The target is the GOLD domain of Erp5 from Saccharomyces cerevisiae.

Target sequence: TKCFYEHLSRGNLLIGDLDLYVEKDGLFEEDPESSLTITVDETFDNDHRVLNQKNSHTGDVTFTALDTGEHRFCFTPFYSKKSATLRVFIELEI

Starting minibinder: GPLRIRIEILWRISPDGETFVIKIEETRDGLSIDTVIESLPDGLVRAEVRVPGAPRVVVTLDARGNRLNDNLVLWAVRRAEEFAAAAAAQ

Predicted complex (target, then binder):
Amino acid sequence: TKCFYEHLSRGNLLIGDLDLYVEKDGLFEEDPESSLTITVDETFDNDHRVLNQKNSHTGDVTFTALDTGEHRFCFTPFYSKKSATLRVFIELEI
Amino acid sequence: GPLRIRIEILWRISPDGETFVIKIEETRDGLSIDTVIESLPDGLVRAEVRVPGAPRVVVTLDARGNRLNDNLVLWAVRRAEEFAAAAAAQ
């Protein structure tokens, strides 16, 4: 899981695109058995979770901040195998 | 203007742990901040932050079990000028 922190004002809109690829035989490919979860927590309010979105290997996110303060955005990959090489692309606009 | 963040993670996962290289580009109003974060042995992480017109900042951090583990990924970057001295001193 990898996270970042961003200060948002109430009503700020975050729009995001997520993509996950798995390495197979030296090439990165889409794999429907892989997924990427995004979570958002309000760290100023006892880590209150305000978003928990489980996507497939691709997904879109739209989030509007409910309150002003620091938010923690986390991205968690899931894959069926114990060992893997993954490439994750995340593009956000706030 | 809008804040745009692009993240690419190359992530190797195994039962024994993980290694990663994370590239981050953060852009607002013509200012672009670029960060490369690389896993190191023993749970350490190296981050290099580049801001146009400023000296390059390089930080090595323990990524396990503390606020820095919140990752080190992106936000350290945004705070390069605010945290550079403190992070380097720690």

All structures and binding changes described here are computed predictions, not laboratory measurements.

Once Glu8Arg and Asp70Glu are in the binder's sequence, predicted affinity is essentially unchanged. On the first strand, position 8 loses its salt bridge to target Arg87, as a charge reversal would suggest, but still rests against target Phe89. In a loop, Glu70 gains a backbone hydrogen bond to target Cys3. The loss and gain may offset each other. The starting design remains the incumbent, the best so far and the basis for the next variant.

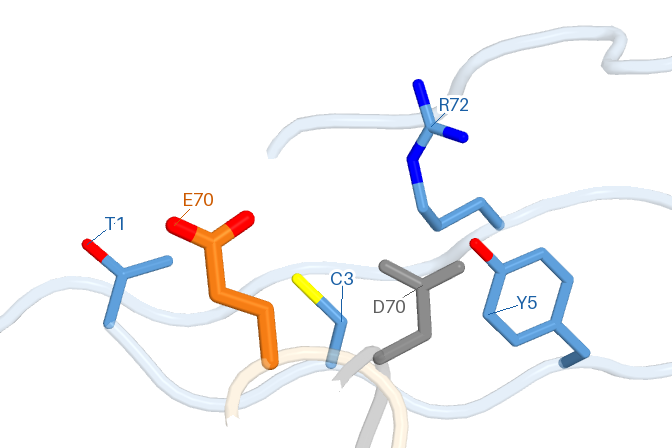
Asp70Glu near target Thr1, Cys3, Tyr5 and Arg72, with the old side chain gray, the new one orange and target residues blue. In every panel, a dashed line is a polar contact in that particular model; the text follows the consensus of the predictions, so the two can differ.

The variant combining Ile5Arg, Ile13Leu, Ser14Asp and Asp70Arg is predicted to bind about as strongly as the incumbent, which stays. Binder Arg5 adds a salt bridge to target Glu6, while positions 13 and 14 behave much as before. Binder Arg70 hydrogen bonds to target Tyr5 but brings its positive charge close to target Arg72, so repulsion may cancel a gain.

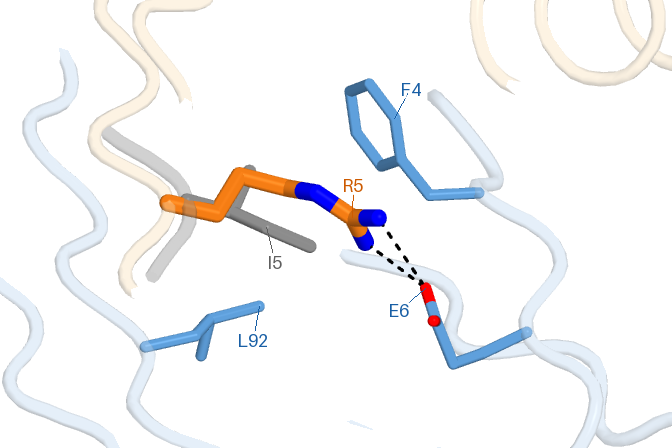
Ile5Arg with target Phe4, Glu6 and Leu92.

Against the target, the Asn71Asp form is predicted to perform on a par with the incumbent and is not kept. This loop position loses its contact with target Cys3, but binder Leu74 picks one up, and binder Asp70 pairs with target Lys2. The loop seems able to trade one contact for another.

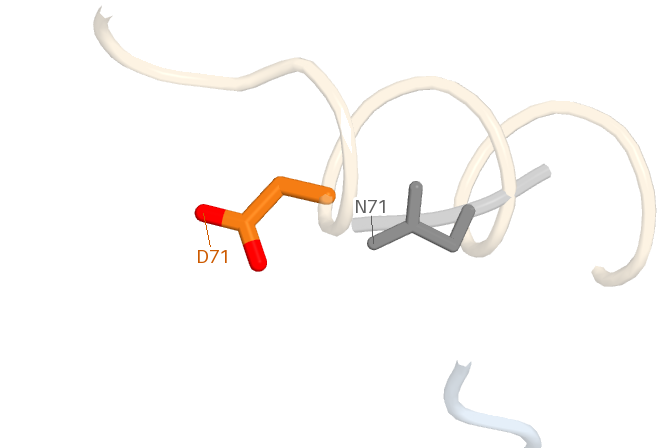
Asn71Asp, with the old binder overlaid on the new pose and no target residue near enough to draw.

For Ile5Arg alone, the computed effect on binding is slightly favorable. Isoleucine at this first-strand position offers only a backbone hydrogen bond to target Leu92. Arginine keeps that bond, lies against the same leucine and forms a salt bridge with target Glu6. A close approach between binder Glu26 and target Glu6 also disappears, so better charge pairing is a plausible explanation. This variant becomes the incumbent.

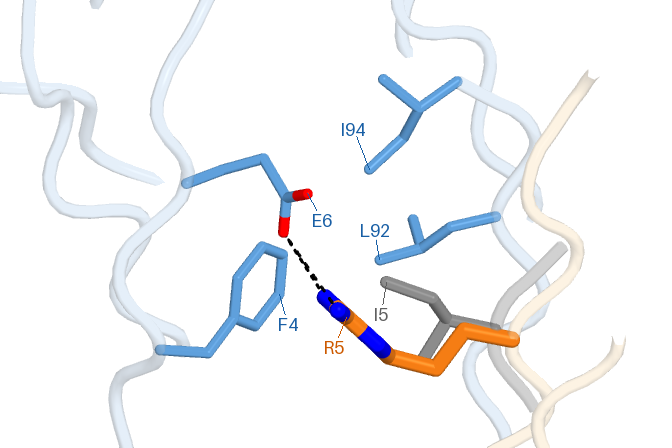
Ile5Arg among target Phe4, Glu6, Leu92 and Ile94.

With Asp70Ala and Asn71Glu in place, affinity is expected to stay about the same. Position 70 swaps a backbone hydrogen bond to target Cys3 for contact with target Lys2. Binder Asn71 only grazes that cysteine, whereas glutamate settles against it, hydrogen bonds to target Tyr5 and pairs with target Arg72. Some first-strand contacts fade, however, and neither replacement is carried forward.

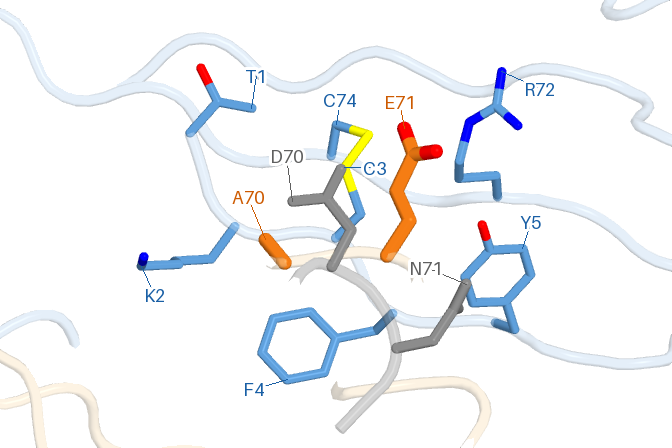
Asn71Glu and Asp70Ala near target Lys2, Cys3, Tyr5 and Arg72.

The Arg6His and Phe20Tyr variant is predicted to bind about as strongly as the incumbent, so it is set aside. Histidine turns position 6's salt bridge with target Glu91 into a hydrogen bond. On the second strand, tyrosine leans on target Lys2 just as phenylalanine does. Both positions keep their partners, which may be why little changes.

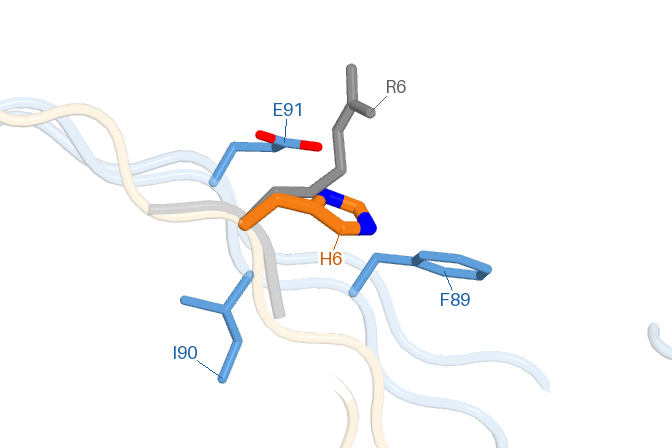
Arg6His beside target Phe89, Ile90 and Glu91.

The Arg6Tyr form performs on a par with the incumbent in the prediction and is not adopted. The new ring leaves target Glu91 and lies against target Phe89. Either the aromatic contact compensates for the lost salt bridge, or that bridge contributes little to begin with.

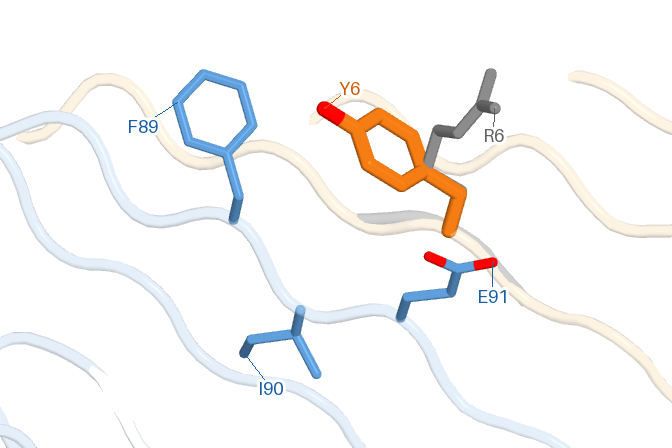
Arg6Tyr beside target Phe89, Ile90 and Glu91.

For Thr27Ser with Asn71Arg, the predicted effect on binding is favorable. Position 27, on the second strand, makes no lasting target contact with either side chain. In the loop, an asparagine that only brushes target Cys3 gives way to a long, positive arginine that lies against target Tyr5 and forms a salt bridge with target Glu70. Its neighbors engage too: binder Leu68 meets target Cys3, binder Asn69 hydrogen bonds to target Lys2, and binder Trp75 meets target Phe4. The contacts point to the loop, though neither replacement is tested alone. Both enter the new incumbent.

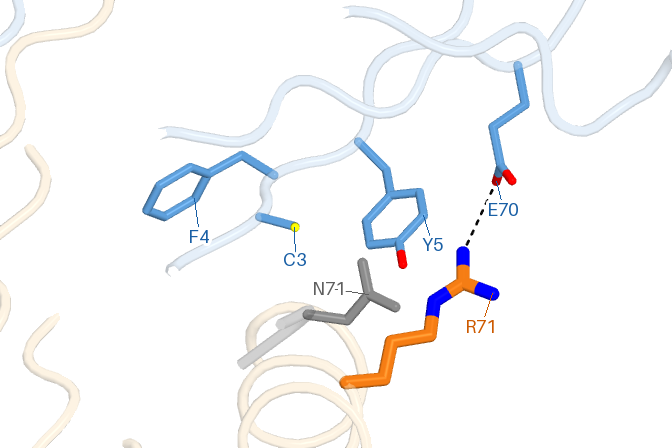
Asn71Arg with target Cys3, Phe4, Tyr5 and Glu70.

Once Ser14Asp is in the sequence, predicted affinity is lower, and the incumbent stands. Serine, at the end of the first strand, skims target Lys82 and Ser83, while aspartate hydrogen bonds to the latter. Elsewhere, packing loosens between binder Glu8 and target Arg87 and between binder Ile13 and target Ala84, yet the loop gains contacts. These mixed changes do not clearly explain the drop.

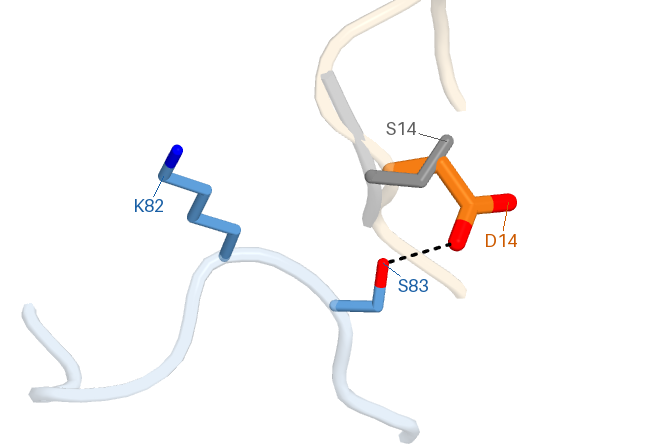
Ser14Asp next to target Lys82 and Ser83.

The Ile7Gln variant is expected to bind about as strongly as the incumbent and is not retained. Glutamine preserves this first-strand position's backbone hydrogen bond to target Ile90 and its packing against target Phe4 and Ile90. Despite its polar tip, the flexible side chain apparently fits the same space.

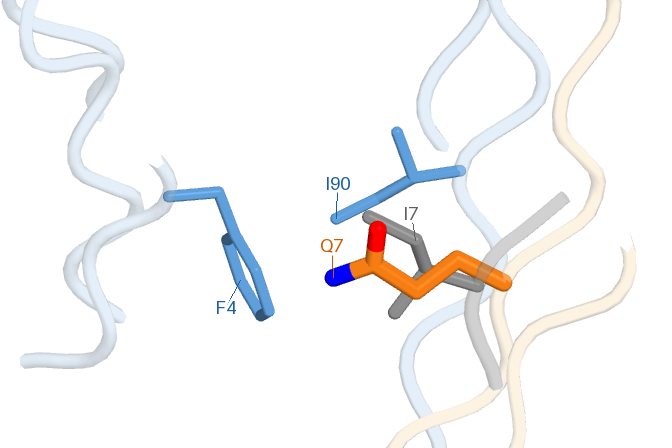
Ile7Gln against target Phe4 and Ile90.

Against the target, the form carrying Arg4Trp, Glu8Tyr, Trp11Phe and Leu72Ile is predicted to perform far worse than the incumbent. The pose shifts, and the first strand slips out of its original register: binder position 11 now pairs with target Val88 instead of Leu86, and binder Arg5 with target Ile94 instead of Leu92. Position 4 leaves target Glu93, position 8 loses its salt bridge to target Arg87, and loop position 72 lets go of target Lys2, Cys3 and Phe4. The original side chains may help align the strand, but no single replacement can be blamed. All are discarded.

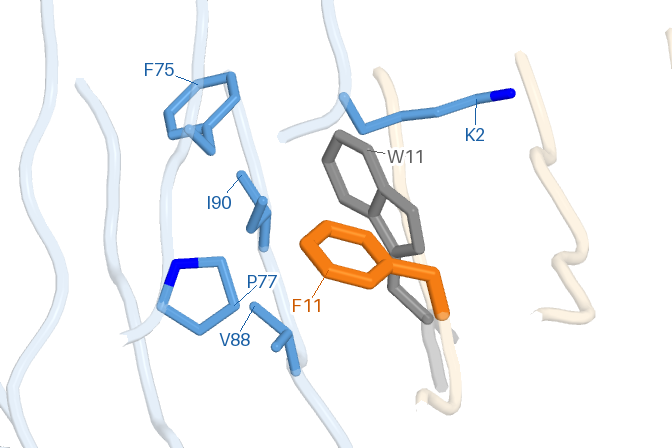
Trp11Phe near target Lys2, Phe75, Pro77, Val88 and Ile90, with the old binder overlaid on the new pose.

For Ile7Trp, the computed effect on binding is strongly unfavorable, and the incumbent stays. Tryptophan keeps isoleucine's contacts with target Phe4 and Ile90 and extends to target Leu92. Along the same strand, however, binder Arg5, Ile9 and Ile13 lose their packing against target Leu92, Val88 and Ala84, respectively. Since glutamine is tolerated here, bulk is the likely problem: a large, rigid ring may keep its neighbors from seating properly.

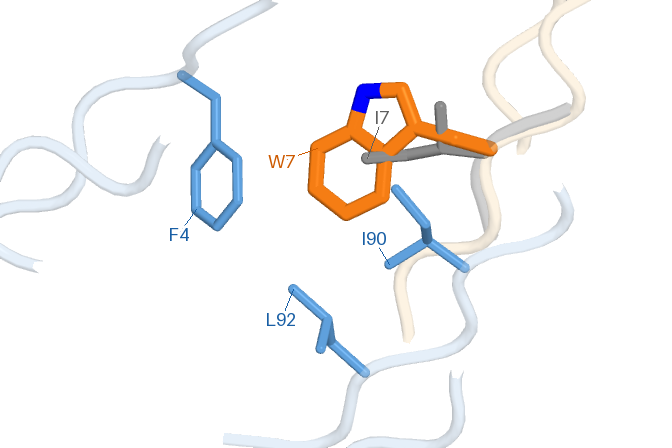
Ile7Trp against target Phe4, Ile90 and Leu92.

With Ile33Ala and Leu68Glu in the sequence, modelled affinity is about the same. Position 33, on the third strand, has no stable target contact before or after. In the loop, Glu68 keeps leucine's contact with target Cys3 and adds a hydrogen bond to target Tyr5 and a salt bridge to target Arg72. Polar groups must shed water to form such bonds, which may limit the benefit. The pair is not kept.

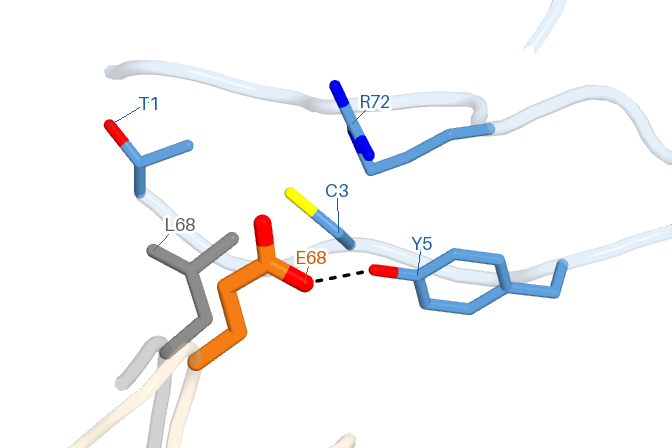
Leu68Glu with target Thr1, Cys3, Tyr5 and Arg72.

The variant with Ile13Arg, Pro15Asp, Leu72Phe and Trp75Ser is predicted to bind less strongly, so it is dropped. Binder Arg13 holds target Ala84 through the backbone alone, and position 15 trades contact with target Lys82 for a hydrogen bond to target Ser83. Loop positions 72 and 75, which together had covered target Lys2 through Tyr5, both disengage. Losing that largely hydrophobic cover is a plausible cause, though the replacements are not separated.

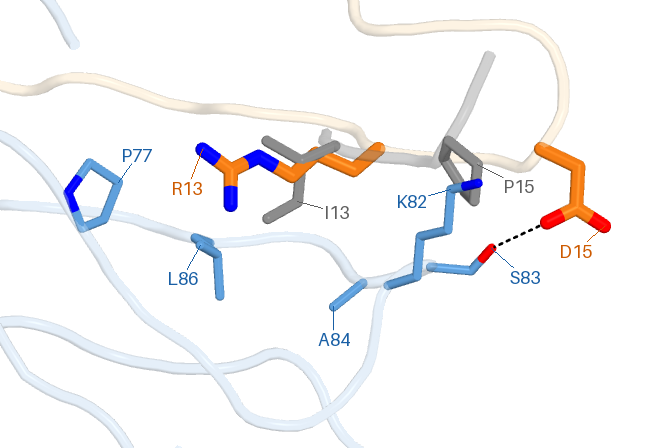
Ile13Arg and Pro15Asp near target Pro77, Lys82, Ser83, Ala84 and Leu86.

The form combining Pro2Ala, Ile13Arg, Arg71Glu and Trp75Ser performs worse than the incumbent in the prediction and is set aside. Near the binder's N-terminus, Ala2 loses proline's contact with target Glu93. Binder Arg13 keeps its backbone bond to target Ala84 but now leans on target Leu86. In the loop, Glu71 gives up target Tyr5 and the salt bridge to target Glu70, whose charge it now shares, and little Ser75 no longer touches target Phe4 or Tyr5. Again, a loosened loop may be responsible, although both of these variants also carry Ile13Arg.

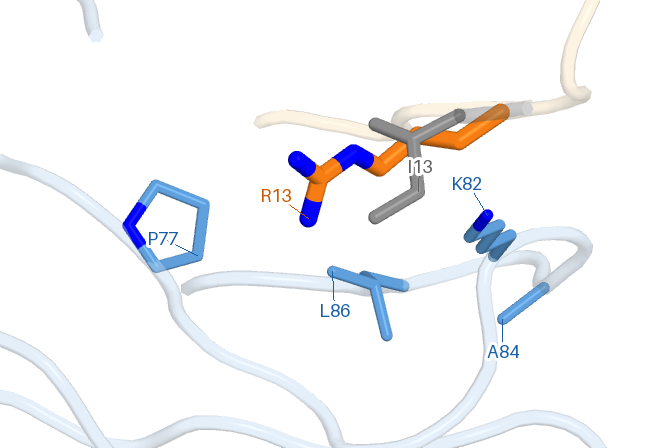
Ile13Arg near target Pro77, Lys82, Ala84 and Leu86.

For Ser14Asp, Asp16Glu, Arg28Lys and Leu68Glu together, the predicted effect on binding is slightly favorable. Binder Asp14 sits against target Ser83 more closely than serine does, and binder Glu68 again bonds to target Tyr5 and Arg72. The binder's Glu16, in a loop, and Lys28, on the second strand, make no steady target contact. Ser14Asp is unfavorable alone and Leu68Glu is neutral alongside Ile33Ala, so the contacts do not reveal the source of this small gain. The whole set passes into the new incumbent.

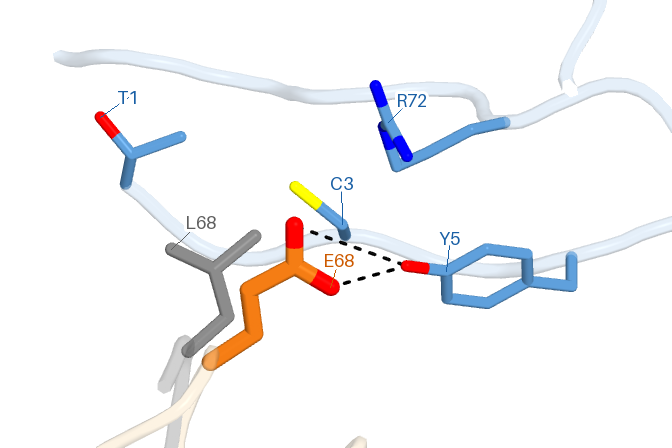
Leu68Glu beside target Thr1, Cys3, Tyr5 and Arg72.

Once Leu3Met, Ile9Tyr, Trp11Gln and Glu68His are in the sequence, predicted affinity is lower, and the incumbent holds. On the first strand, Met3 keeps leucine's contacts with target Ile94, and Tyr9 adds target Pro77 to isoleucine's partners. Binder Gln11 retains the backbone bond to target Leu86 but loses tryptophan's packing against target Thr1, Lys2 and Pro77. Binder His68 still touches target Cys3, without the bonds to target Tyr5 and Arg72. The losses at either position could account for the decline.

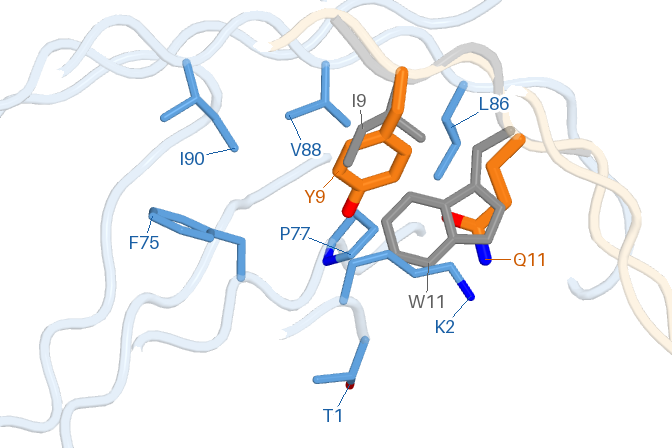
Ile9Tyr and Trp11Gln among target Thr1, Lys2, Pro77, Leu86 and Val88.

The best design overall therefore carries Ile5Arg, Ser14Asp, Asp16Glu, Thr27Ser, Arg28Lys, Leu68Glu and Asn71Arg. Its predicted binding is far better than the starting design's, and its interface is modelled with confidence.

Final sequence: GPLRRRIEILWRIDPEGETFVIKIEESKDGLSIDTVIESLPDGLVRAEVRVPGAPRVVVTLDARGNRENDRLVLWAVRRAEEFAAAAAAQ

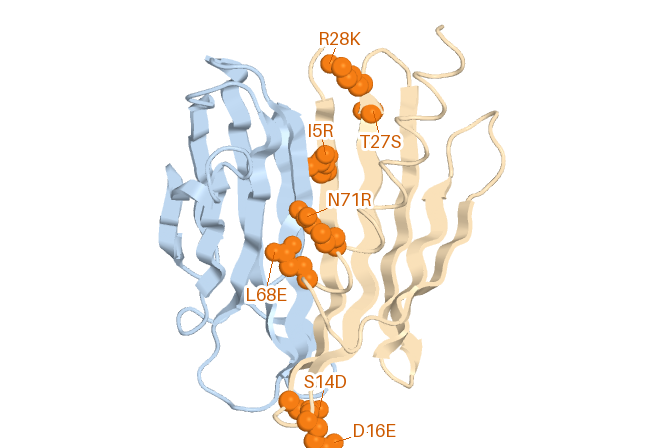
The final complex, with the target pale blue, the binder pale orange and side chains that differ from the start as orange spheres.

Against this target, the predictions favor a binder strand that pairs with the target's backbone from Ala84 to Ile94, through binder positions 3, 5, 7, 9, 11 and 13. The preferred design has moderately sized hydrophobic side chains at 3, 7, 9 and 13, a broad tryptophan at 11 against target Thr1, Lys2 and Pro77, and an arginine at 5 that reaches target Glu6. That arginine is the only replacement that helps in isolation, and only slightly. Position 6 is permissive, accepting histidine or tyrosine, and position 7 tolerates glutamine.

The predictions also favor a binder loop that covers target Lys2 through Tyr5. Here that means leucine at 72 and tryptophan at 75 against target Phe4, arginine at 71 against target Tyr5, and, less certainly, glutamate at 68 facing target Arg72. The salt bridge from binder Arg71 to target Glu70 does not persist in the final model, so it may be dispensable.

The clearest thing to avoid is a side chain as bulky as tryptophan at position 7. Combinations that shift the strand's register, shrink binder Trp11 or strip the loop of its packing side chains also fare poorly. A new hydrogen bond or salt bridge often brings no predicted gain, so judge each replacement by what happens across the whole interface.